The target is a GatB/YqeY domain-containing protein.

Target sequence: MTLTERLKDEQIAAMKARNKPRLGAIRLVLAAIKQREVDERITLSDEDVLAVLVKMVKQRRDSVAQYEAANRQDLADVELAEIAVLDEFMPQPLSDDEVIALLDEAVASTGAVSMQDMGKLMGVLKPLIQGRADMGKVSQLVKAKLG

Starting minibinder sequence: RSRPERRTARLLRRLERELSEVKARQEAGADPKALIKELRAMIKNFKRHYKRLKELKKTKPTPGIKAGIMDLRHMIWRAQAALVQAEEAYAAQQ

Computed backbone of the complex, before any changes:
Amino acid sequence: MTLTERLKDEQIAAMKARNKPRLGAIRLVLAAIKQREVDERITLSDEDVLAVLVKMVKQRRDSVAQYEAANRQDLADVELAEIAVLDEFMPQPLSDDEVIALLDEAVASTGAVSMQDMGKLMGVLKPLIQGRADMGKVSQLVKAKLG
Amino acid sequence: RSRPERRTARLLRRLERELSEVKARQEAGADPKALIKELRAMIKNFKRHYKRLKELKKTKPTPGIKAGIMDLRHMIWRAQAALVQAEEAYAAQQ
């Protein structure tokens, strides 16, 4: 079952349960998927859908930080509730050891030896870690390995 | 509140009312083809205001302006979700 199919199934379930906040959040994901499919004239893979989810969560976490700084916890809580729904469709976070293991495997498979190989390395690595690890931390690990 | 923050708050209240009215009609079973047209126009208008508020933030990065931008982004996403619902309803009629 693809991630898109799972989202559509969960949309139907949320409708039947009359769970308006959950339904609204799932519809936001489906809207973002459709917009990208129309713009790029493709059908999104699970990797692409995960990228959509990662972006949506990041935007909402930025909103949470700004609302909390403005002493508007009521609005931050709305964003946090939506993040919780989105998180259900994202893979479990990788441990630091798992990230390092995947990086080592990607280096071996690509033959990466320098920063010029970053694009090739990230092309193999990104699908494995996206939504499961901090990309800034991963980038630092890559620099340490290749630099 | 500064004048730009008051204007932003008034704008957002108006836009929120517009979205709520469309969503209420959608829940009441309004024609999905008409809703698609309205929602597309509404989203375009919301995005125009979002861009303008982001430009305003460059010179007036006050808490009220920042909150307004966040509120409007959330409203755009809710309108997009309503558009998906309308498109699904229209497709089911074909």

Every structure and binding effect described here is computed, and none has been measured.

## Round 1: positions 73 and 80

What happens when the binder's third helix receives Arg73Thr and Gln80Arg together? The modelled interface improves over the starting design, and the variant becomes the reference, the best design so far.

The starting design cannot be placed reliably on the target, so there are no earlier contacts to compare. In the variant, Thr73 holds no lasting contact and Arg80 only grazes the target's Ala31. Such light contact does not explain the gain, and neither edit can be credited alone.

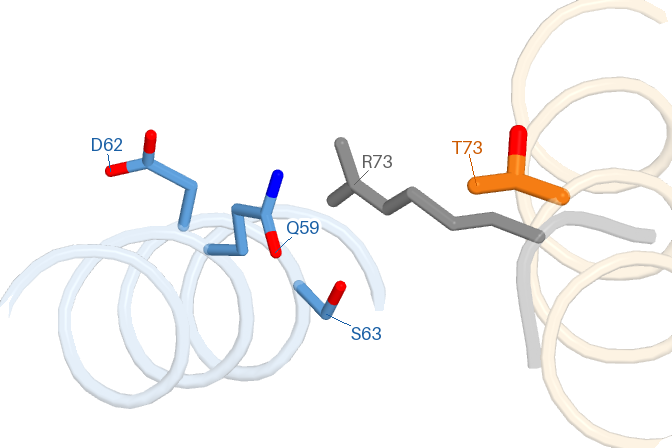
Arg73Thr beside the target's Gln59, Asp62 and Ser63, with the old side chain gray, the new one orange and target residues blue. Throughout, dashed lines are the polar contacts of just the one model drawn; only those that persist from model to model count as bonds in the text.

## Round 2: position 64

How does Gly64Gln, also in the third helix, affect the design? It is predicted to boost binding and is carried forward.

Gly64 has no consistent contact with the target, while Gln64 just brushes the target's Ala70. Elsewhere, the binder's Gln85 stops resting against the target's Arg27. These changes hardly account for the result. Glutamine favors a helix more than flexible glycine does, so the benefit may lie in a steadier binder.

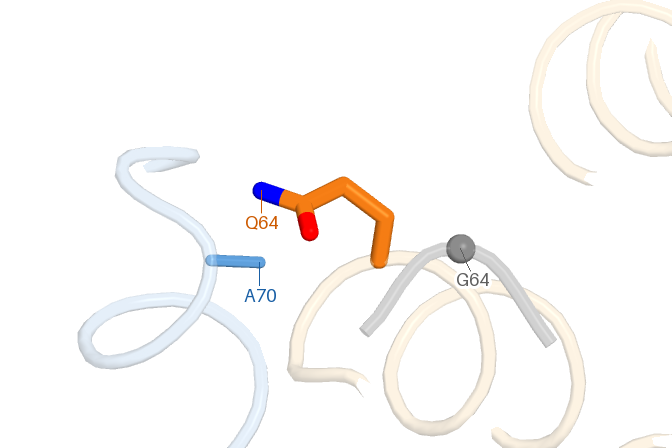
Gly64Gln with the target's Ala70.

## Round 3: position 67

What does Ala67Gly do, one turn farther along the helix? The modelled interface deteriorates sharply, and the edit is dropped.

The binder's Ala67 sits against the target's Tyr67, whereas the glycine variant has no dependable placement. Glycine removes the methyl group that meets the tyrosine and also loosens the helix. Either effect could contribute.

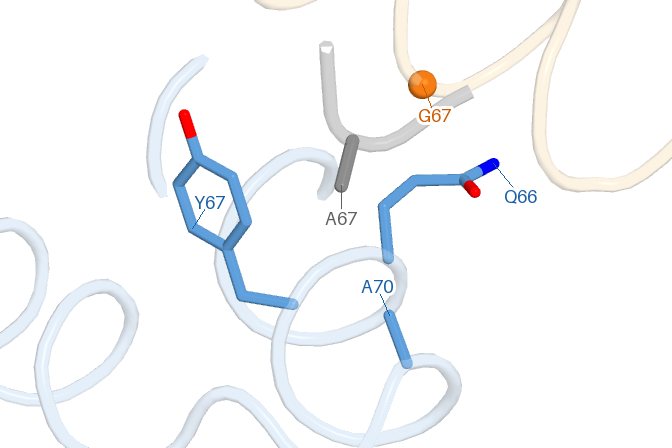
Ala67Gly with the target's Gln66, Tyr67 and Ala70.

## Round 4: position 73

What follows from Thr73Arg, which restores the binder's original residue? This edit is predicted to boost binding greatly. The new reference carries Gln64, Arg73 and Arg80.

Where threonine makes no lasting contact, arginine forms a salt bridge with the target's Asp62 and hydrogen bonds to its Ser63 and the backbone of its Gln59. A long side chain with a positive, hydrogen-donating tip suits this polar patch. The backbone of the binder's Met70 also gains a hydrogen bond to the target's Tyr67, and the binder's His74 settles against the target's Glu82. In exchange, the binder's Asp71 loses its side-chain contacts with that tyrosine, and its Pro63 leaves the target's Ala69.

In hindsight, round 1 may have gained despite Thr73, although Arg80 is never tested alone on the starting design.

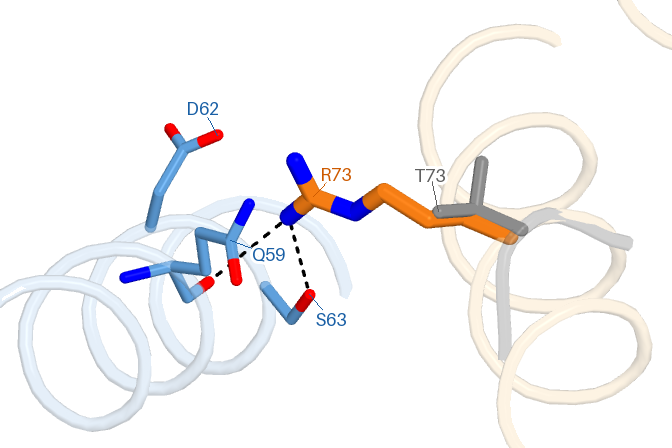
Thr73Arg with the target's Gln59, Asp62 and Ser63.

## Round 5: position 81

How does the design respond to Ala81Trp in the third helix? Predicted binding diminishes steeply, so Ala81 stays.

The binder's alanine lies against the target's Arg27. With tryptophan, no reliable complex emerges. The likely reason is crowding, since a gap that fits a methyl group may have no room for a double ring.

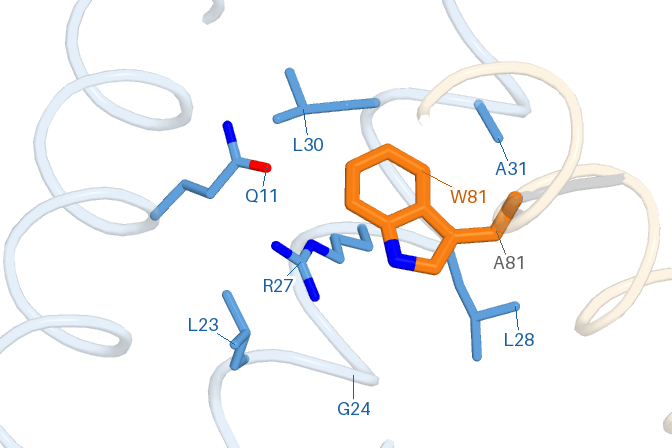
Ala81Trp laid onto the reference's pose, with the target's Gln11, Leu23, Gly24, Arg27, Leu28, Leu30 and Ala31.

## Round 6: position 85

What comes of Gln85Asn, which shortens a third-helix side chain by one carbon? The modelled interface deteriorates severely, and the reference keeps Gln85.

Both residues lie against the target's Arg27 and hydrogen-bond to it, so the local contacts do not explain the loss. Farther away, the binder's Met70 loses its backbone hydrogen bond to the target's Tyr67, and the binder's His74 no longer rests on the target's Glu82. Perhaps the shorter amide reaches its partner only by shifting the helix.

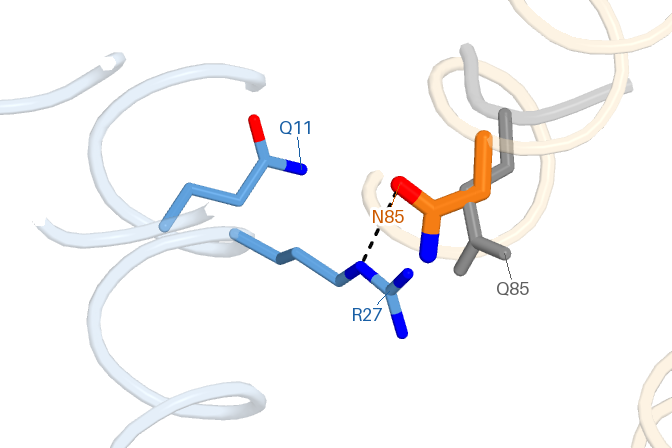
Gln85Asn with the target's Gln11 and Arg27.

## Round 7: position 70

What is the effect of Met70Gln in the binder's third helix? It is predicted to diminish binding greatly and is not kept.

Met70 nestles among the target's Ser63, Gln66 and Tyr67, with its backbone hydrogen-bonded to the tyrosine. Glutamine preserves all this and adds a hydrogen bond to Ser63, but the binder's Arg73 loses its salt bridge with the target's Asp62. A flexible polar amide may fill this site less well than nonpolar methionine, though the contacts leave the size of the drop unexplained.

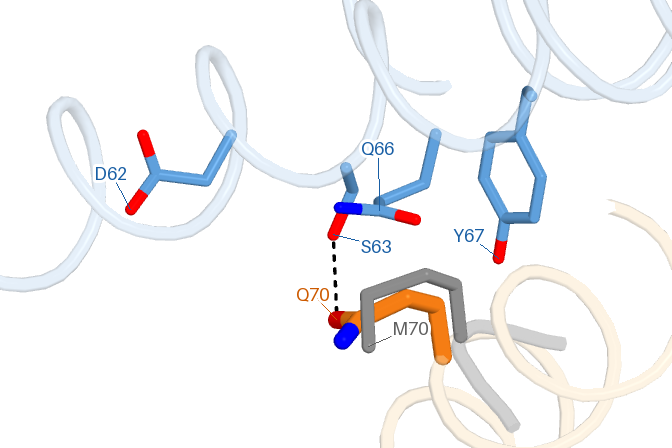
Met70Gln with the target's Asp62, Ser63, Gln66 and Tyr67.

## Round 8: position 67

How does Ala67Leu compare with the reference? The modelled interface deteriorates by a wide margin, and alanine remains.

Leucine still touches the target's Tyr67, but its neighbors rearrange. The binder's Pro63 and Lys66 part from the target's Ala70 and Gln66, respectively, and its Met70 loses the backbone hydrogen bond to the tyrosine. New contacts do not compensate: the binder's Asp71 hydrogen-bonds to the tyrosine, and its His74 reaches the target's Ser63 and Glu79. Together with round 3, this suggests a tight spot where glycine offers too little and leucine too much.

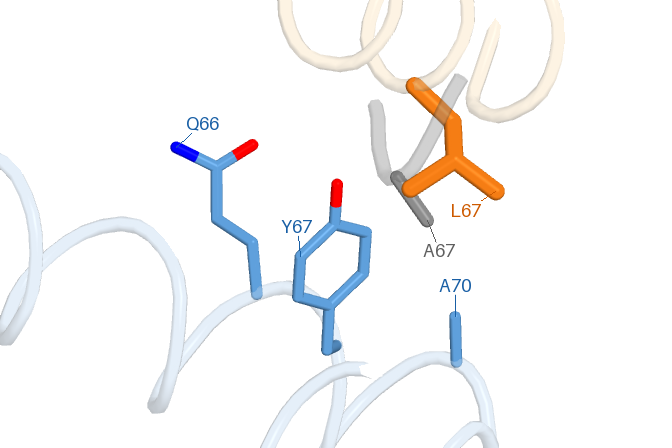
Ala67Leu with the target's Gln66, Tyr67 and Ala70.

## Round 9: position 80

What does exchanging one positive residue for another, Arg80Lys, do? Predicted binding is essentially unchanged, and the reference retains Arg80.

In the reference, the binder's Arg80 hydrogen-bonds to the target's Gln35. Lysine only skims that residue and the target's Ala31. The hydrogen bond therefore appears to contribute little, perhaps because water can replace it.

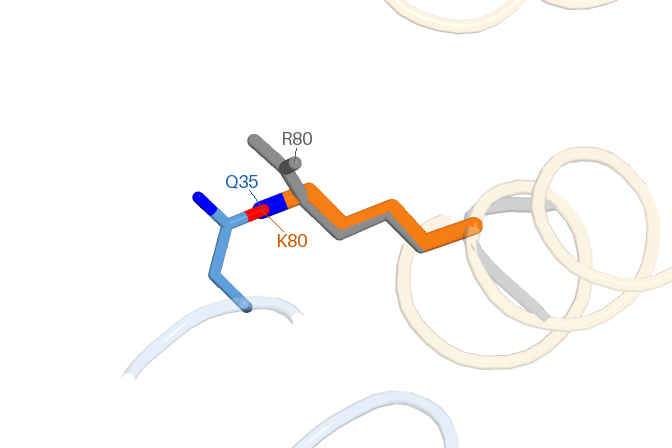
Arg80Lys with the target's Gln35.

## Round 10: position 66

How does Lys66His, in the third helix, fare? The modelled interface is about as good as before, so the edit is not adopted.

The binder's Lys66 leans on the target's Gln66. Histidine does the same and adds a hydrogen bond to it. The binder's Pro63 also picks up the target's Ala69, and its His74 meets the target's Glu79. The position seems to accept either side chain, and extra contacts need not mean a better design.

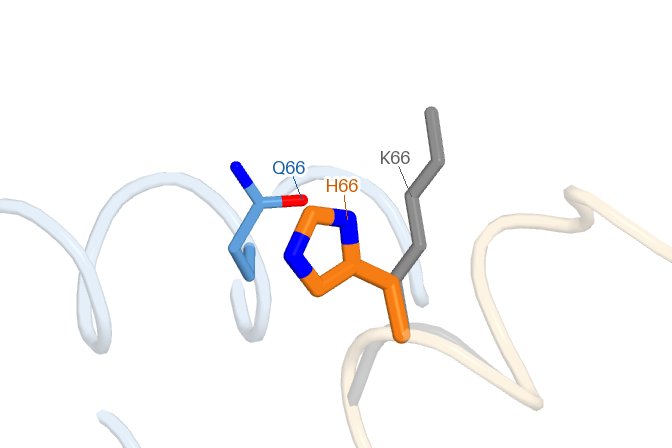
Lys66His with the target's Gln66.

## Round 11: positions 70 and 80

What results from combining Met70His with Arg80Thr? Predicted binding holds about level, and neither edit is carried forward.

His70 keeps methionine's contacts with the target's Ser63, Gln66 and Tyr67, adds a hydrogen bond to Ser63 and touches the target's Asp62. Thr80 rests against the target's Gln35 without arginine's hydrogen bond. The binder's Arg73 loses its salt bridge to Asp62, as in round 7, so that loss alone need not be costly. Histidine's ring may fill the site better than glutamine does, but the paired edits could also offset each other.

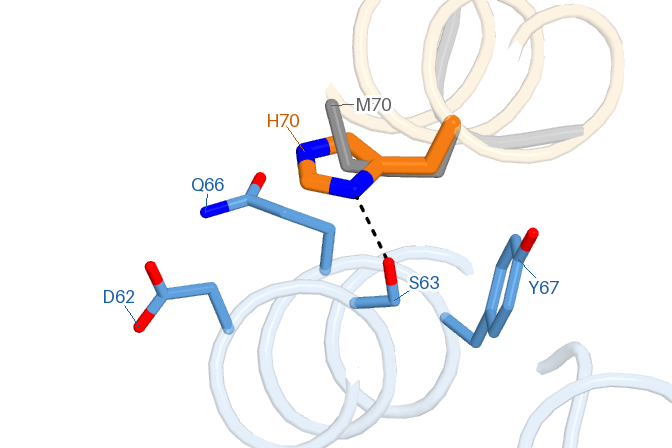
Met70His with the target's Asp62, Ser63, Gln66 and Tyr67.

## Round 12: position 63

What happens with Pro63Phe, near the start of the third helix? The edit is predicted to diminish binding heavily and is discarded.

The binder's Pro63 fits against the target's Ala70, while the phenylalanine variant cannot be positioned with any certainty. Proline is compact and often suits the first turn of a helix. The aromatic ring may be too bulky here, or the backbone may miss proline's rigidity.

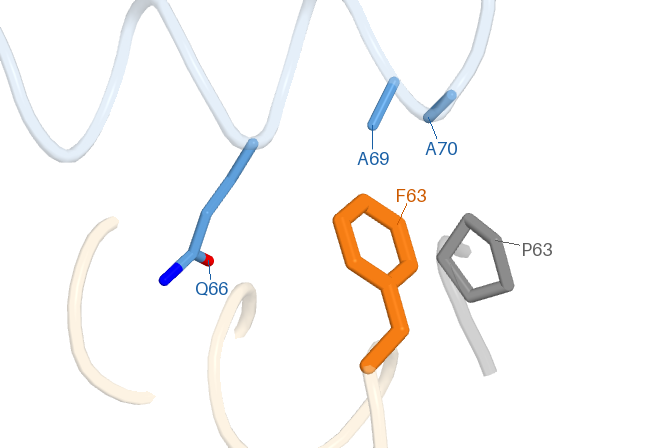
Pro63Phe with the target's Gln66, Ala69 and Ala70.

## Round 13: position 70

What does Met70Pro do to the binder? The modelled interface deteriorates, and Met70 stays.

Proline still contacts the target's Ser63, Gln66 and Tyr67, but the backbone hydrogen bond to the tyrosine disappears, and the binder's Asp71 bonds to it instead. The binder's Lys66 leaves the target's Gln66, and its Arg73 loses both the salt bridge to the target's Asp62 and the bond to the target's Gln59 backbone. Proline within a helix tends to bend it, which could displace these neighbors.

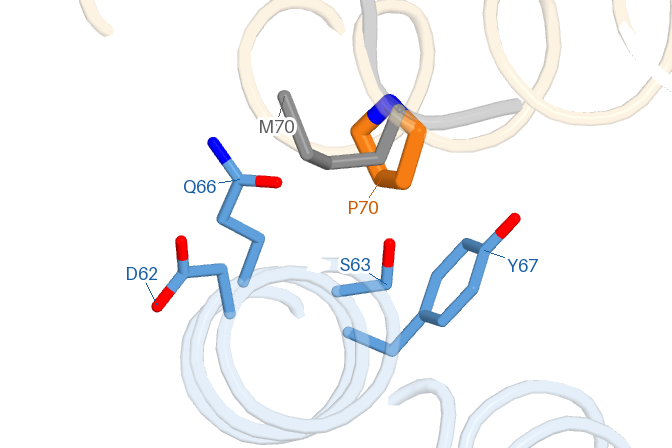
Met70Pro with the target's Asp62, Ser63, Gln66 and Tyr67.

## Round 14: position 73

How does Arg73Ser change the picture? Predicted binding diminishes greatly, so the reference keeps arginine.

Serine maintains none of arginine's links to the target's Gln59, Asp62 and Ser63. The binder's Met70 also loses its backbone bond to the target's Tyr67, and its His74 comes off the target's Glu82. The binder's Trp77 moves from the target's Gln59 to Ala32, and its Pro63 gains the target's Ala69. Like threonine, serine is uncharged and seems too short to reach the polar patch.

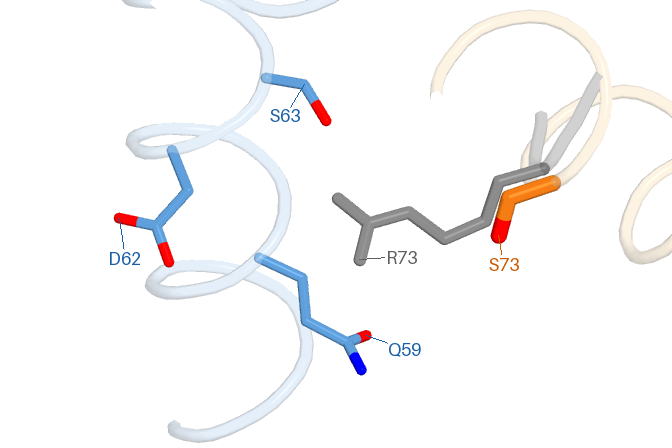
Arg73Ser with the target's Gln59, Asp62 and Ser63.

## Round 15: positions 27 and 64

What is the outcome of Glu27Gln in the binder's first helix together with Gln64Tyr in its third? The modelled interface neither improves nor deteriorates appreciably, and the reference stands.

The binder's Glu27 has only a faint contact with the target's Lys20, which Gln27 does not sustain. Tyr64, like Gln64, just brushes the target's Ala70. Both positions appear peripheral, though opposing effects cannot be excluded.

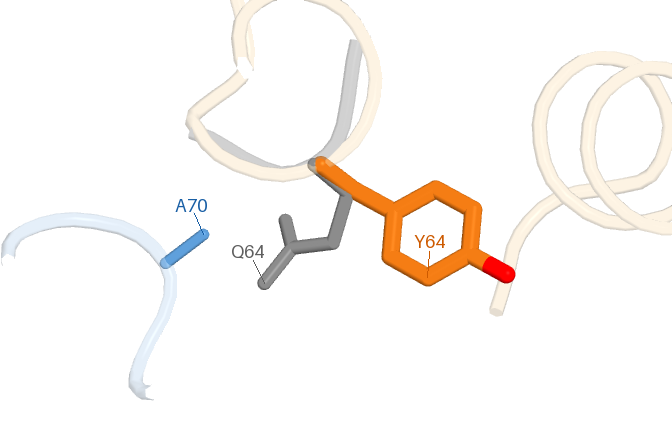
Gln64Tyr with the target's Ala70.

## What the predictions favor

The best design overall is the reference from round 4. It differs from the start by Gly64Gln and Gln80Arg, has a confidently modelled interface, and is predicted to bind far better.

Final sequence: RSRPERRTARLLRRLERELSEVKARQEAGADPKALIKELRAMIKNFKRHYKRLKELKKTKPTPQIKAGIMDLRHMIWRARAALVQAEEAYAAQQ

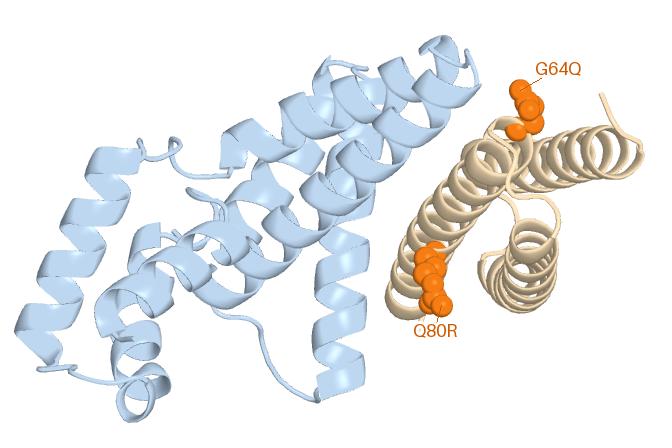
The whole final complex, with the target pale blue, the binder pale orange and the side chains that differ from the start as orange spheres.

The predictions favor a binder whose third helix lies along the target's helices. At binder position 73, they favor long, positive arginine facing the target's Gln59, Asp62 and Ser63. They prefer compact residues at the close approaches: Pro63 against the target's Ala70, Ala67 against its Tyr67, and Ala81 against its Arg27, which the binder's Gln85 also engages. Methionine suits binder position 70, with histidine a possible alternative.

The binder's Asp71, His74, Trp77 and Val84 also meet the target, at Tyr67 and Leu75, Glu82, Gln59 and Arg60, and Ala31, respectively, but no edit tests them. Binder positions 66 and 80 tolerate the substitutions tried, and 64 appears to accept tyrosine as well as glutamine.

The changes to avoid in the binder, by these predictions, are added bulk at 63, 67 or 81, glycine at 64 or 67, glutamine or proline at 70, and shorter side chains at 73 or 85.